The starting design is a 76-residue minibinder set against 1,2-dihydroxy-3-keto-5-methylthiopentene dioxygenase from the grass family, Poaceae.

Target sequence: MINIFLMQDICDVCPEKLPNYEAKIKNFFEEHLHTDEEIRYCLEGSGYFDVRDQNDQWIRIAVKKGGMIVLPAGMYHRFTLDTDNYIKAMRLFVGEPVWTPYNRPHDHLPARKEYVDRIINRGGNQAVEAR

Starting binder: EEEEKEIVILLPIKLNGKPYPYVVLRVTEKQSPEILKDALELLKEGKLSEIEAKKSEESNEVEVEINGKKYKATLV

Computed backbone of the complex, before any changes:
Amino acid sequence: MINIFLMQDICDVCPEKLPNYEAKIKNFFEEHLHTDEEIRYCLEGSGYFDVRDQNDQWIRIAVKKGGMIVLPAGMYHRFTLDTDNYIKAMRLFVGEPVWTPYNRPHDHLPARKEYVDRIINRGGNQAVEAR
Amino acid sequence: EEEEKEIVILLPIKLNGKPYPYVVLRVTEKQSPEILKDALELLKEGKLSEIEAKKSEESNEVEVEINGKKYKATLV
């Protein structure tokens, strides 16, 4: 019997509450991926999550209270604040998280390859397989 | 006094059975916590990547089903 458990982390992102704010906000905006699937949910404030579409172009998602982003393993993304300079966000995932961000490029990682194969290569007309 | 707001929720989906990177839902502030709870249940079951969506033939609207509940969405 496999036990599945949910992990969560809540973070106030602002200069006054986040230790090492300047370094952390810079790191959040470096394009990166994680090898675990997670949910990001905005409890208070606002911010921007940038993700790539199938043509590798940035899409900016503005979130506010109640906004939610589901991040598949291997999806490159970044985060930044808007001019209100505050977000309280929750991260949700299963099991023991791997917190290490992998800054782009890390296309050799299994999670990235699986994401590309599943989402990008199979999402078009008559799936065009890479040779 | 009603507190209706459009809350953007981005979800990976299976569109007509094929994986698709994400779809954007526009929901009310009351719906958002309900979707979060349903998404958490799917996450625990390992089914978050199995969210199904169907595109309407009469419009560009997409119908997304999350834990048995249906929502209107748009493709990005």
């Amino acid at each position: 019997m496999i036990n599945i458990f949910l992990m969560q982390d809540i973070c106030d992102v602002c200069p006054e509450k986040l230790p090492n704010y300047e370094a952390k906000i810079k790191n959040f905006f470096e394009e990166h991926l994680h090898t675990d699937e997670e949910i990001r949910y905005c409890l208070e404030g606002s911010g921007y999550f940038d993700v790539r579409d199938q043509n590798d172009q940035w899409i900016r998602i503005a979130v506010k209270k109640g906004g939610m982003i589901v991040l598949p393993a291997g999806m490159y993304h970044r985060f930044t604040l808007d001019t209100d300079n505050y977000i309280k966000a929750m991260r949700l995932f299963v099991g023991e998280p791997v917190w290490t961000p992998y800054n782009r490029p890390h296309d050799h990682l299994p999670a990235r390859k699986e994401y590309v194969d599943r989402i990008i290569n199979r999402g078009g007309n008559q799936a065009v397989e890479a040779r | 006094e009603e507190e209706e707001k459009e809350i953007v929720i981005l979800l990976p989906i299976k569109l007509n059975g094929k994986p698709y990177p994400y779809v954007v839902l526009r929901v009310t502030e009351k719906q958002s916590p309900e979707i979060l709870k349903d998404a958490l249940e799917l996450l625990k079951e390992g089914k978050l990547s199995e969210i199904e969506a169907k595109k309407s033939e009469e419009s560009n609207e997409v119908e997304v089903e999350i834990n048995g509940k249906k929502y209107k969405a748009t493709l990005v």

The binder's first strand lies alongside a target strand, with backbone hydrogen bonds from binder V8 to target M68 and from binder L10 to target M68 and V70. The first helix lays L36, L40 and L43 across a largely nonpolar target surface that includes L6, I39, Y41 and L92, while binder S32 hydrogen-bonds to target Y41 and the backbone of G66. From a loop, binder Y22 reaches target V51, M75 and their neighbors.

Every structure and outcome here is a computed prediction, and none is a laboratory measurement. Each round makes replacements in the best binder so far, the incumbent, and is judged against it.

The first round tries E to R at position 6 and L to Q at position 11, and predicted binding drops sharply. Both sit in the first strand, where E6 grazes target K64 and L11 rests on target V70. The variant has no reliable pose, so we can only infer a cause: arginine may repel the lysine, and polar glutamine may cover the valine poorly.

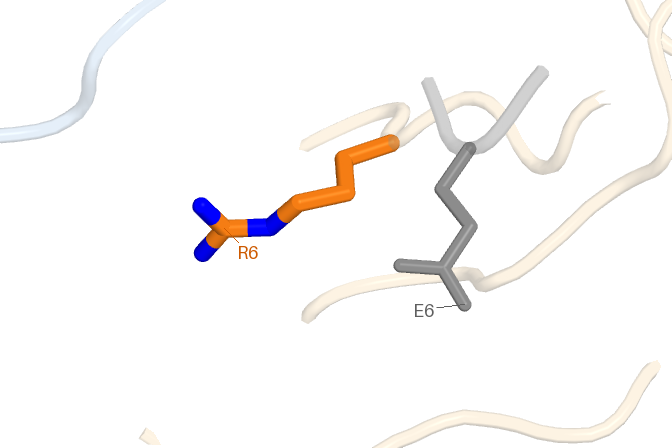
E to R at position 6, with the old side chain gray and the new one orange; target residues, blue in other close-ups, are too distant to appear. These views use one predicted model apiece and draw its polar contacts as dashes; the text goes by what most predictions agree on, which may be fewer bonds.

Taken together, A to G at position 39, S to L at position 49 and V to I at position 76 appear to disfavor modelled binding. The terminal isoleucine settles against target I59, but helix position 39 loses its light touch on target I39 and M68, and loop position 49 leaves target R118. The pose shifts, with binder E6 taking up a backbone bond to target M68 as binder L10 loses one, which suggests that the strand pairing slips.

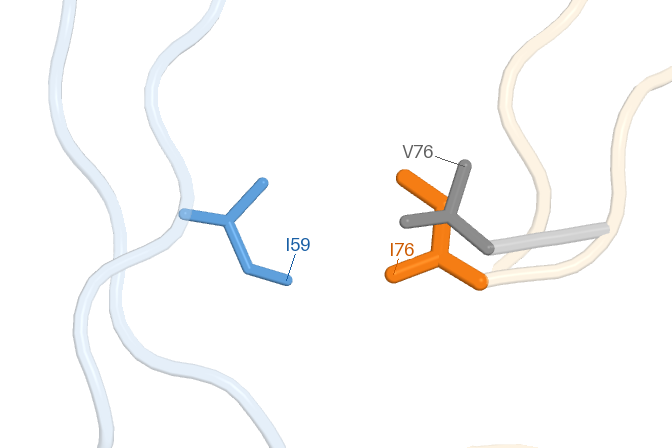
V to I at position 76, beside target I59.

With L to M at position 10, V to I at position 24 and K to M at position 44, the binder's predicted hold tightens, and this variant becomes the incumbent. M10 keeps the backbone bonds and trades target I61 for V51, while I24, in the fourth strand, now brushes target I61. In the helix, M44 reaches target I4 and F5 as well as the L6 that lysine met. Broader nonpolar coverage is a plausible reason, though no single replacement can claim the credit.

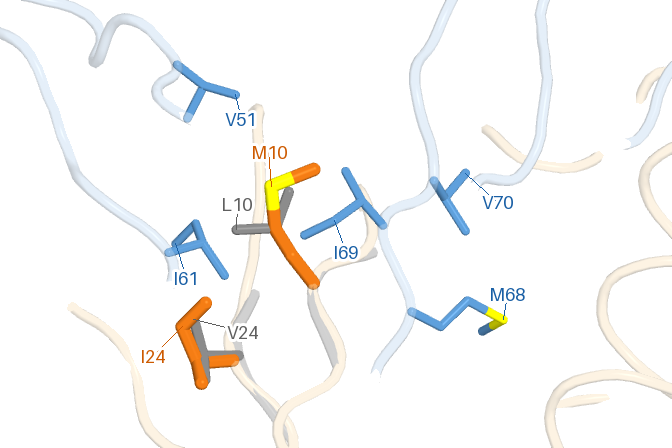
L to M at position 10 and V to I at position 24, with target V51, I61, M68, I69 and V70.

In this binder, P to L at position 21, K to M at position 37 and G to Q at position 46 greatly reduce predicted binding. Of the old residues, only P21 has a steady target contact, with I119. The variant cannot be placed with confidence. Proline and glycine often set the shape of a loop, so losing either may disturb the binder's own geometry.

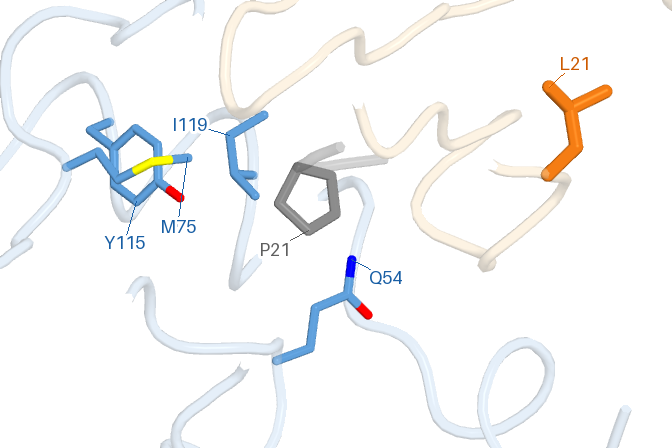
P to L at position 21, with target Q54, M75, Y115 and I119.

The computed effect of E to Y at position 6 and S to H at position 32 on binding is negative. Tyrosine only skims target K64, as glutamate does. Histidine keeps the bond to the backbone of target G66 but merely leans on target Y41, where serine makes a hydrogen bond. Binder residues 10 to 12 also shed contacts, perhaps because the larger ring pushes the partners apart.

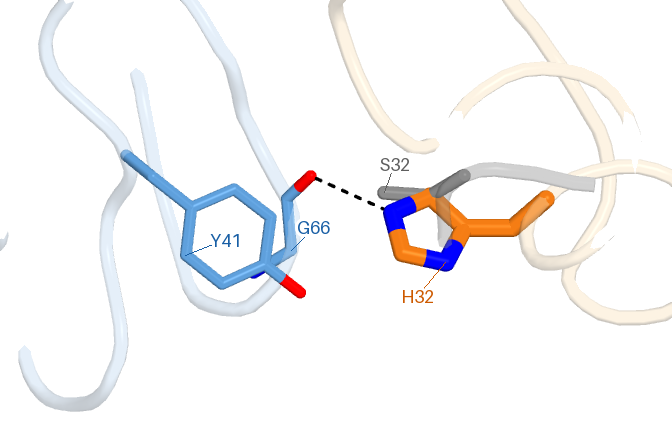
S to H at position 32, with target Y41 and G66.

It would seem that I to R at position 9 and G to L at position 46 leave predicted affinity far lower. In the incumbent, I9 of the first strand lies against target M68, and G46 has no lasting target contact. No dependable pose emerges for the variant. A charge beside the nonpolar methionine could be costly, as could leucine in a loop that may need glycine's freedom.

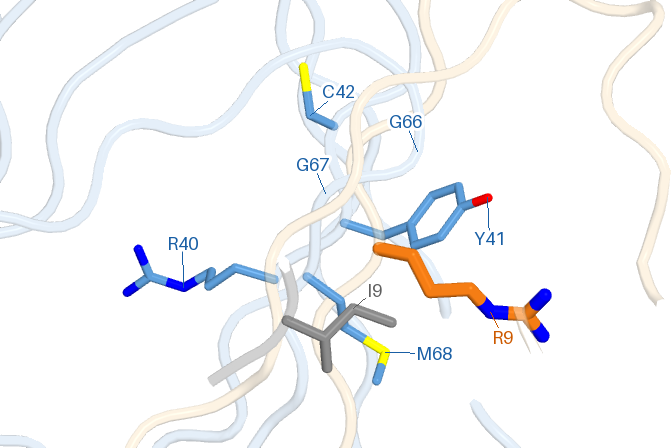
I to R at position 9, near target Y41, G66, G67 and M68.

The next round tries L to W at position 11, P to H at position 19 and K to M at position 47, and modelled binding falls steeply. Beforehand, L11 covers target V70, P19 in the third strand meets target R118 and G123, and loop residue K47 has no steady partner. The new contacts are uncertain, but either bulky ring might crowd a site that suits a smaller residue.

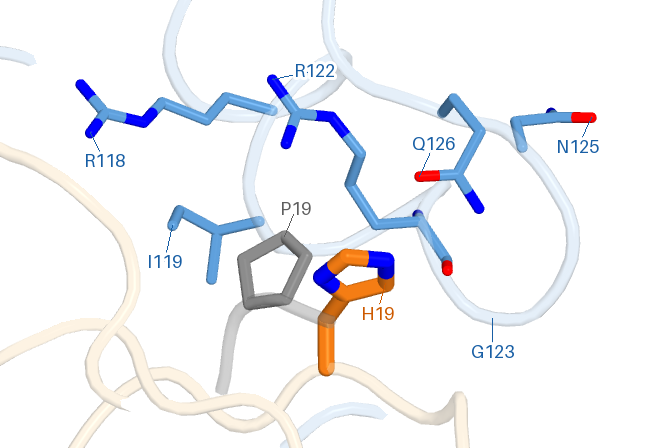
P to H at position 19, near target R118, I119, R122 and G123.

As a pair, P to I at position 12 and S to F at position 32 appear strongly to disfavor predicted binding. The loop proline sits against target V70 and P72, and the serine bonds to target Y41 and G66. With no trustworthy pose to inspect, the explanation is tentative: isoleucine relaxes a backbone constraint, and phenylalanine exchanges a small hydroxyl for a large nonpolar ring.

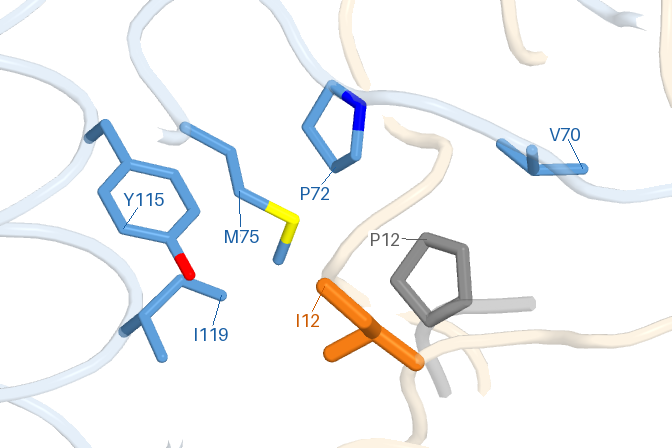
P to I at position 12, near target V70, P72 and M75.

With I to V at position 7 and S to N at position 49, the modelled grip on the target tightens, and both replacements carry forward. Locally little changes, since strand position 7 still rests on target G66 and loop position 49 still grazes target R118. Elsewhere binder M10 gains target I61, and binder Y22 exchanges target D53 and I59 for M75. These contacts do not clearly explain the gain.

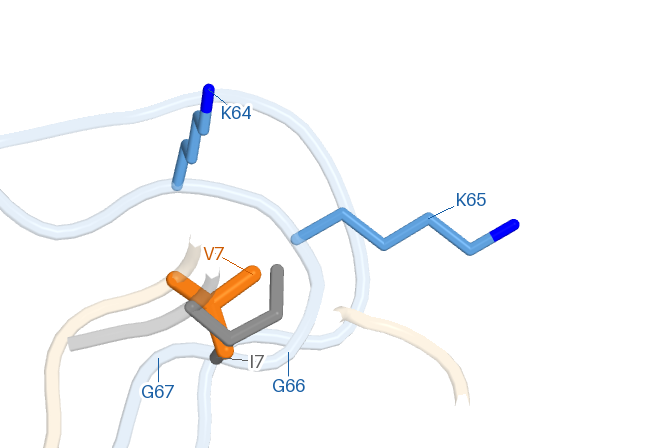
I to V at position 7, with target K64, K65, G66 and G67.

In the new incumbent, I to G at position 24 and L to M at position 43 reduce expected binding. Methionine keeps the helix's contacts with target E37, I39, F93 and V94 and adds L92. Glycine, however, gives up target I61, and binder M10 loses target V51 and M75. The missing side chain at 24 is the likelier cause, although the two are not tested separately.

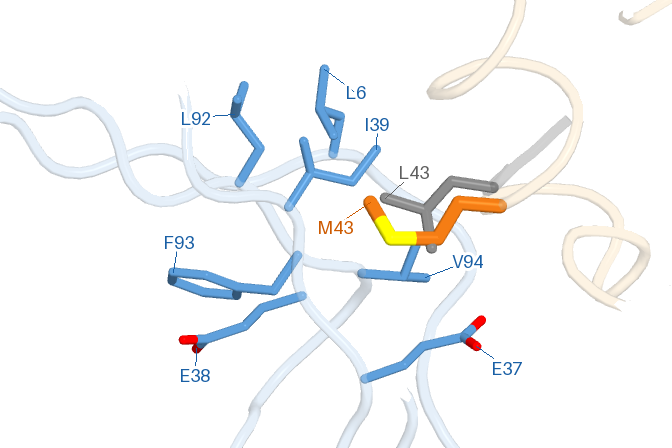
L to M at position 43, near target E37, I39, L92, F93 and V94.

The predicted effect of I to T at position 35, A to V at position 39 and M to F at position 44 is negative. All lie in the helix. Position 35 stays in marginal contact with target M68, valine meets that residue more fully than alanine, and phenylalanine keeps target I4. Nothing local accounts for the result, though binder M10, K18 and P21 lose target M75, G123 and Q54, respectively.

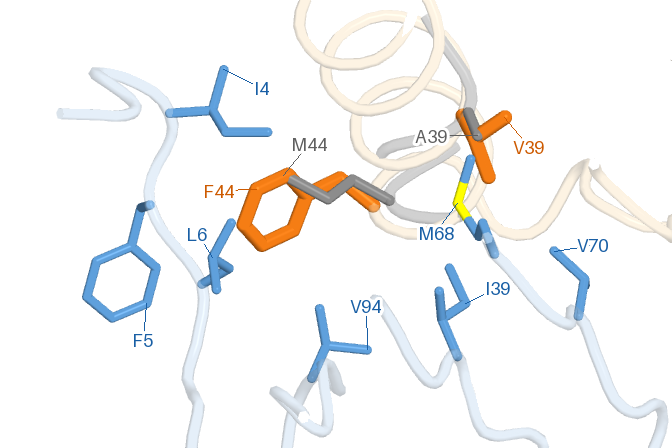
M to F at position 44 and A to V at position 39, near target I4, F5, L6, I39 and M68.

It would seem that Y to L at position 22 and E to K at position 45 leave computed affinity lower. Helix position 45 has no steady target contact in either form. Leucine preserves the loop's packing against target V51 and M75 but loses the hydrogen bond to the backbone of target R52. The site probably suits tyrosine because it offers both a nonpolar face and a polar tip.

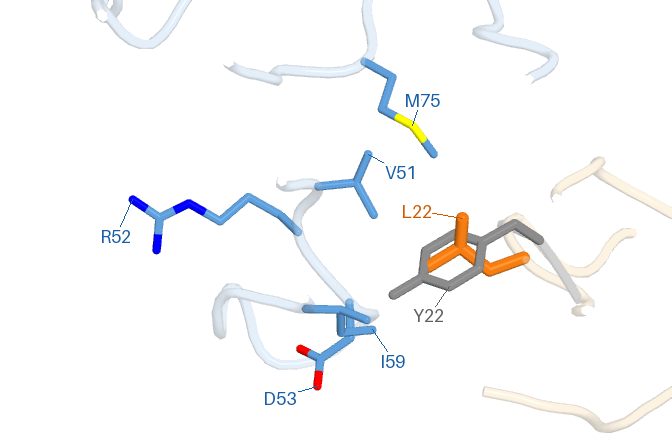
Y to L at position 22, near target V51, R52 and M75.

Next come P to K at position 19 and Y to R at position 20, and predicted binding drops a long way. In this third strand, arginine exchanges tyrosine's faint contacts with target Q54 and I119 for packing against R122. Lysine replaces proline's fit against target R118 and G123 with a positive charge close to that arginine. Repulsion from this basic stretch of the target is a reasonable inference.

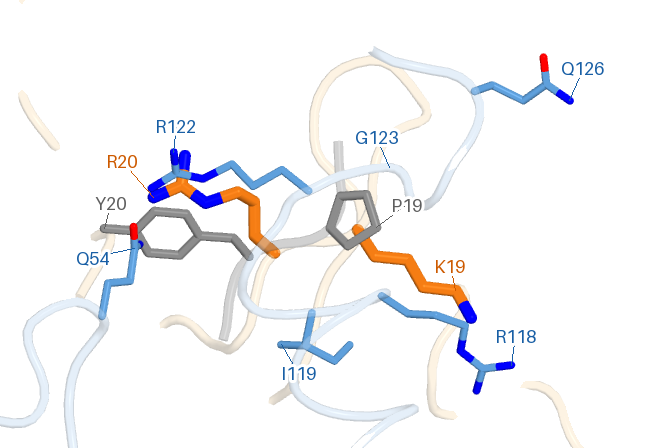
P to K at position 19 and Y to R at position 20, near target Q54, R118, I119, R122 and G123.

Taken together, Y to H at position 20 and L to V at position 43 appear to disfavor computed binding. Histidine, like tyrosine, stays at the fringe of target Q54 and I119. Valine keeps target V94 but lets go of E37, I39 and F93, and binder L48 also loses target I39. Valine is probably too short to span this patch.

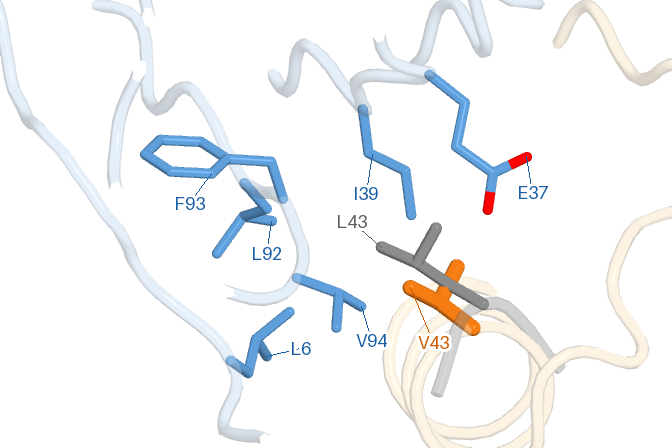
L to V at position 43, near target E37, I39, F93 and V94.

With M to F at position 10 and P to D at position 21, the predicted hold loosens. Phenylalanine retains methionine's partners, target V51, I61, I69 and M75, along with the backbone bonds. Aspartate only brushes target Q54 and I119, where proline sits snugly, and binder Y22 loses target V51. The contacts point toward the loop replacement without clearing the phenylalanine.

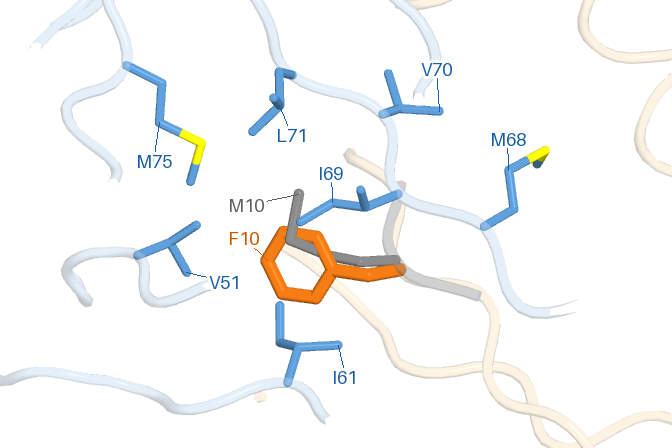
M to F at position 10, near target V51, I61, I69 and M75.

In this binder, Q to E at position 31 and L to I at position 40 boost predicted binding, and both helix replacements join the incumbent. Position 31 remains without a steady partner, and isoleucine covers target L6 and L92 just as leucine does. The gains lie elsewhere: binder P19 forms a backbone hydrogen bond to target N125, binder Y20 bonds to target Q54, and binder L43 reaches target L92. The binder may seat itself a little differently, but the contacts do not show why.

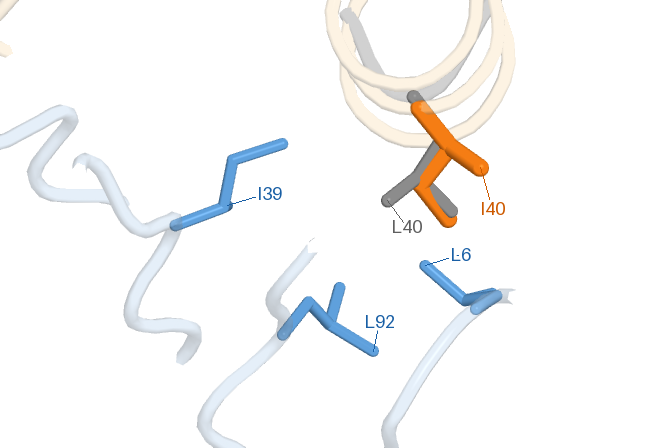
L to I at position 40, with target L6, I39 and L92.

The effect of E to S at position 29 and A to S at position 39 on modelled binding is negative. Loop position 29 loses its glancing contact with target K65, and perhaps some charge attraction. Serine at 39 still meets target M68 but brings a hydroxyl to a nonpolar spot. The binder's hydrogen bonds to target N125 and Q54 also disappear.

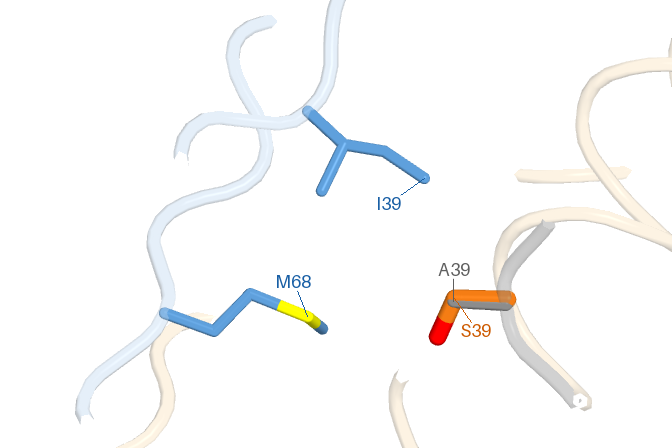
A to S at position 39, with target I39 and M68.

It would seem that L to N at position 11, Y to F at position 22 and L to G at position 43 leave expected affinity much lower. The variant finds no convincing pose, and each replacement offers a possible cause. Asparagine makes the partner of target V70 polar, phenylalanine lacks the hydroxyl for the bond to target R52, and glycine removes the side chain covering target I39 and L92 through V94.

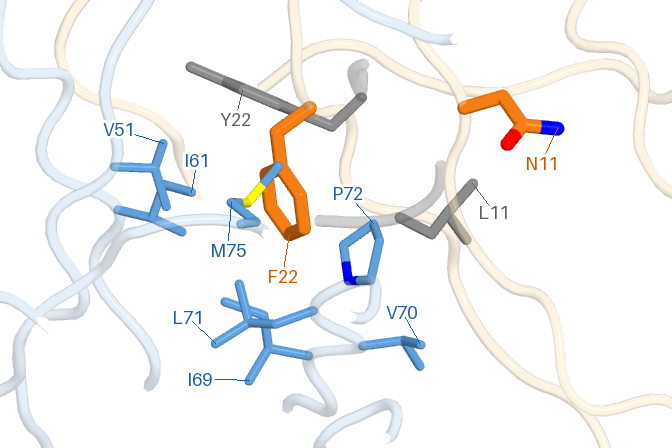
Y to F at position 22 and L to N at position 11, near target V51, V70, P72 and M75.

Another round tries M to L at position 10, P to D at position 21 and V to L at position 76, and predicted binding drops sharply. Position 76 keeps target I59. Leucine at 10 holds the backbone bonds and target I61 and I69 but misses V51 and M75, which suggests that methionine's reach matters. Aspartate again makes only loose contact with target Q54 and I119, and the hydrogen bonds from binder P19 and Y20 are lost, so the blame may be shared.

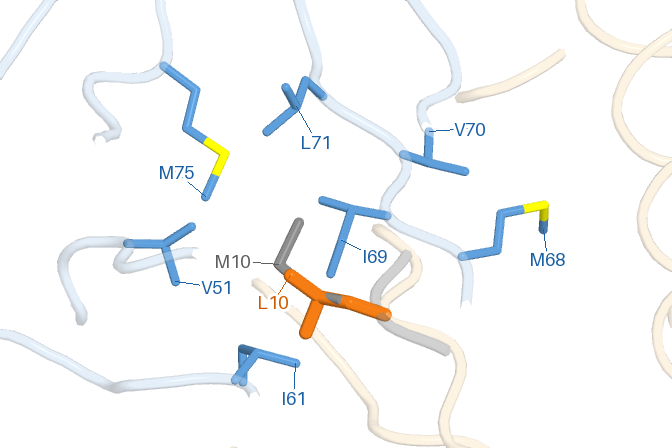
M to L at position 10, near target V51, I61, I69 and M75.

The best design overall carries I to V at position 7, L to M at position 10, V to I at position 24, Q to E at position 31, L to I at position 40, K to M at position 44 and S to N at position 49. It is predicted to bind far better than the start, and its interface is modelled with confidence.

Final binder: EEEEKEVVIMLPIKLNGKPYPYVILRVTEKESPEILKDAIELLMEGKLNEIEAKKSEESNEVEVEINGKKYKATLV

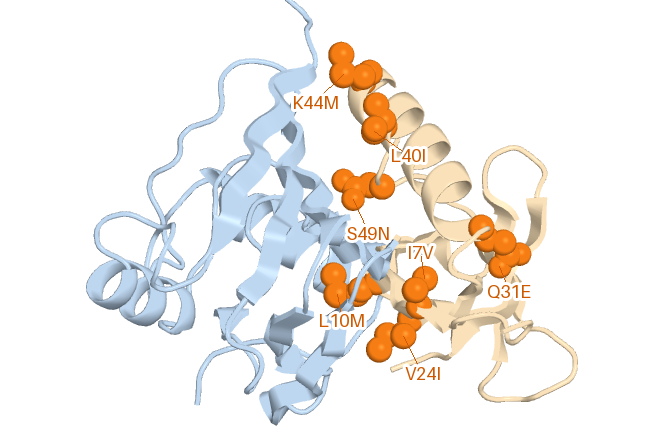
The final complex, with the target pale blue, the binder pale orange and the side chains that differ from the start as orange spheres.

What, then, does this target want? Because replacements always come in groups, the lessons for single positions are inferences. The predictions favor a binder strand whose backbone pairs with target M68 and V70, with nonpolar side chains at 9 and 11. At 10 they favor a long hydrophobic residue such as methionine, reaching target V51, I61, I69 and M75, with isoleucine at 24 also covering target I61. Along the helix they favor a small hydrogen-bonding serine at 32, alanine at 39, and nonpolar residues at 36, 40, 43 and 44 that are long enough to cover the target surface around L6, I39 and L92. Tyrosine at 22 supplies both packing and a bond to the target backbone.

The predictions disfavor polar or charged replacements at binder positions 9 and 11, positive charge near target R118, aspartate at 21 and a shortened side chain at 43. They also favor keeping binder P12, P19, P21 and G46, which probably hold the backbone in the shape that these contacts require.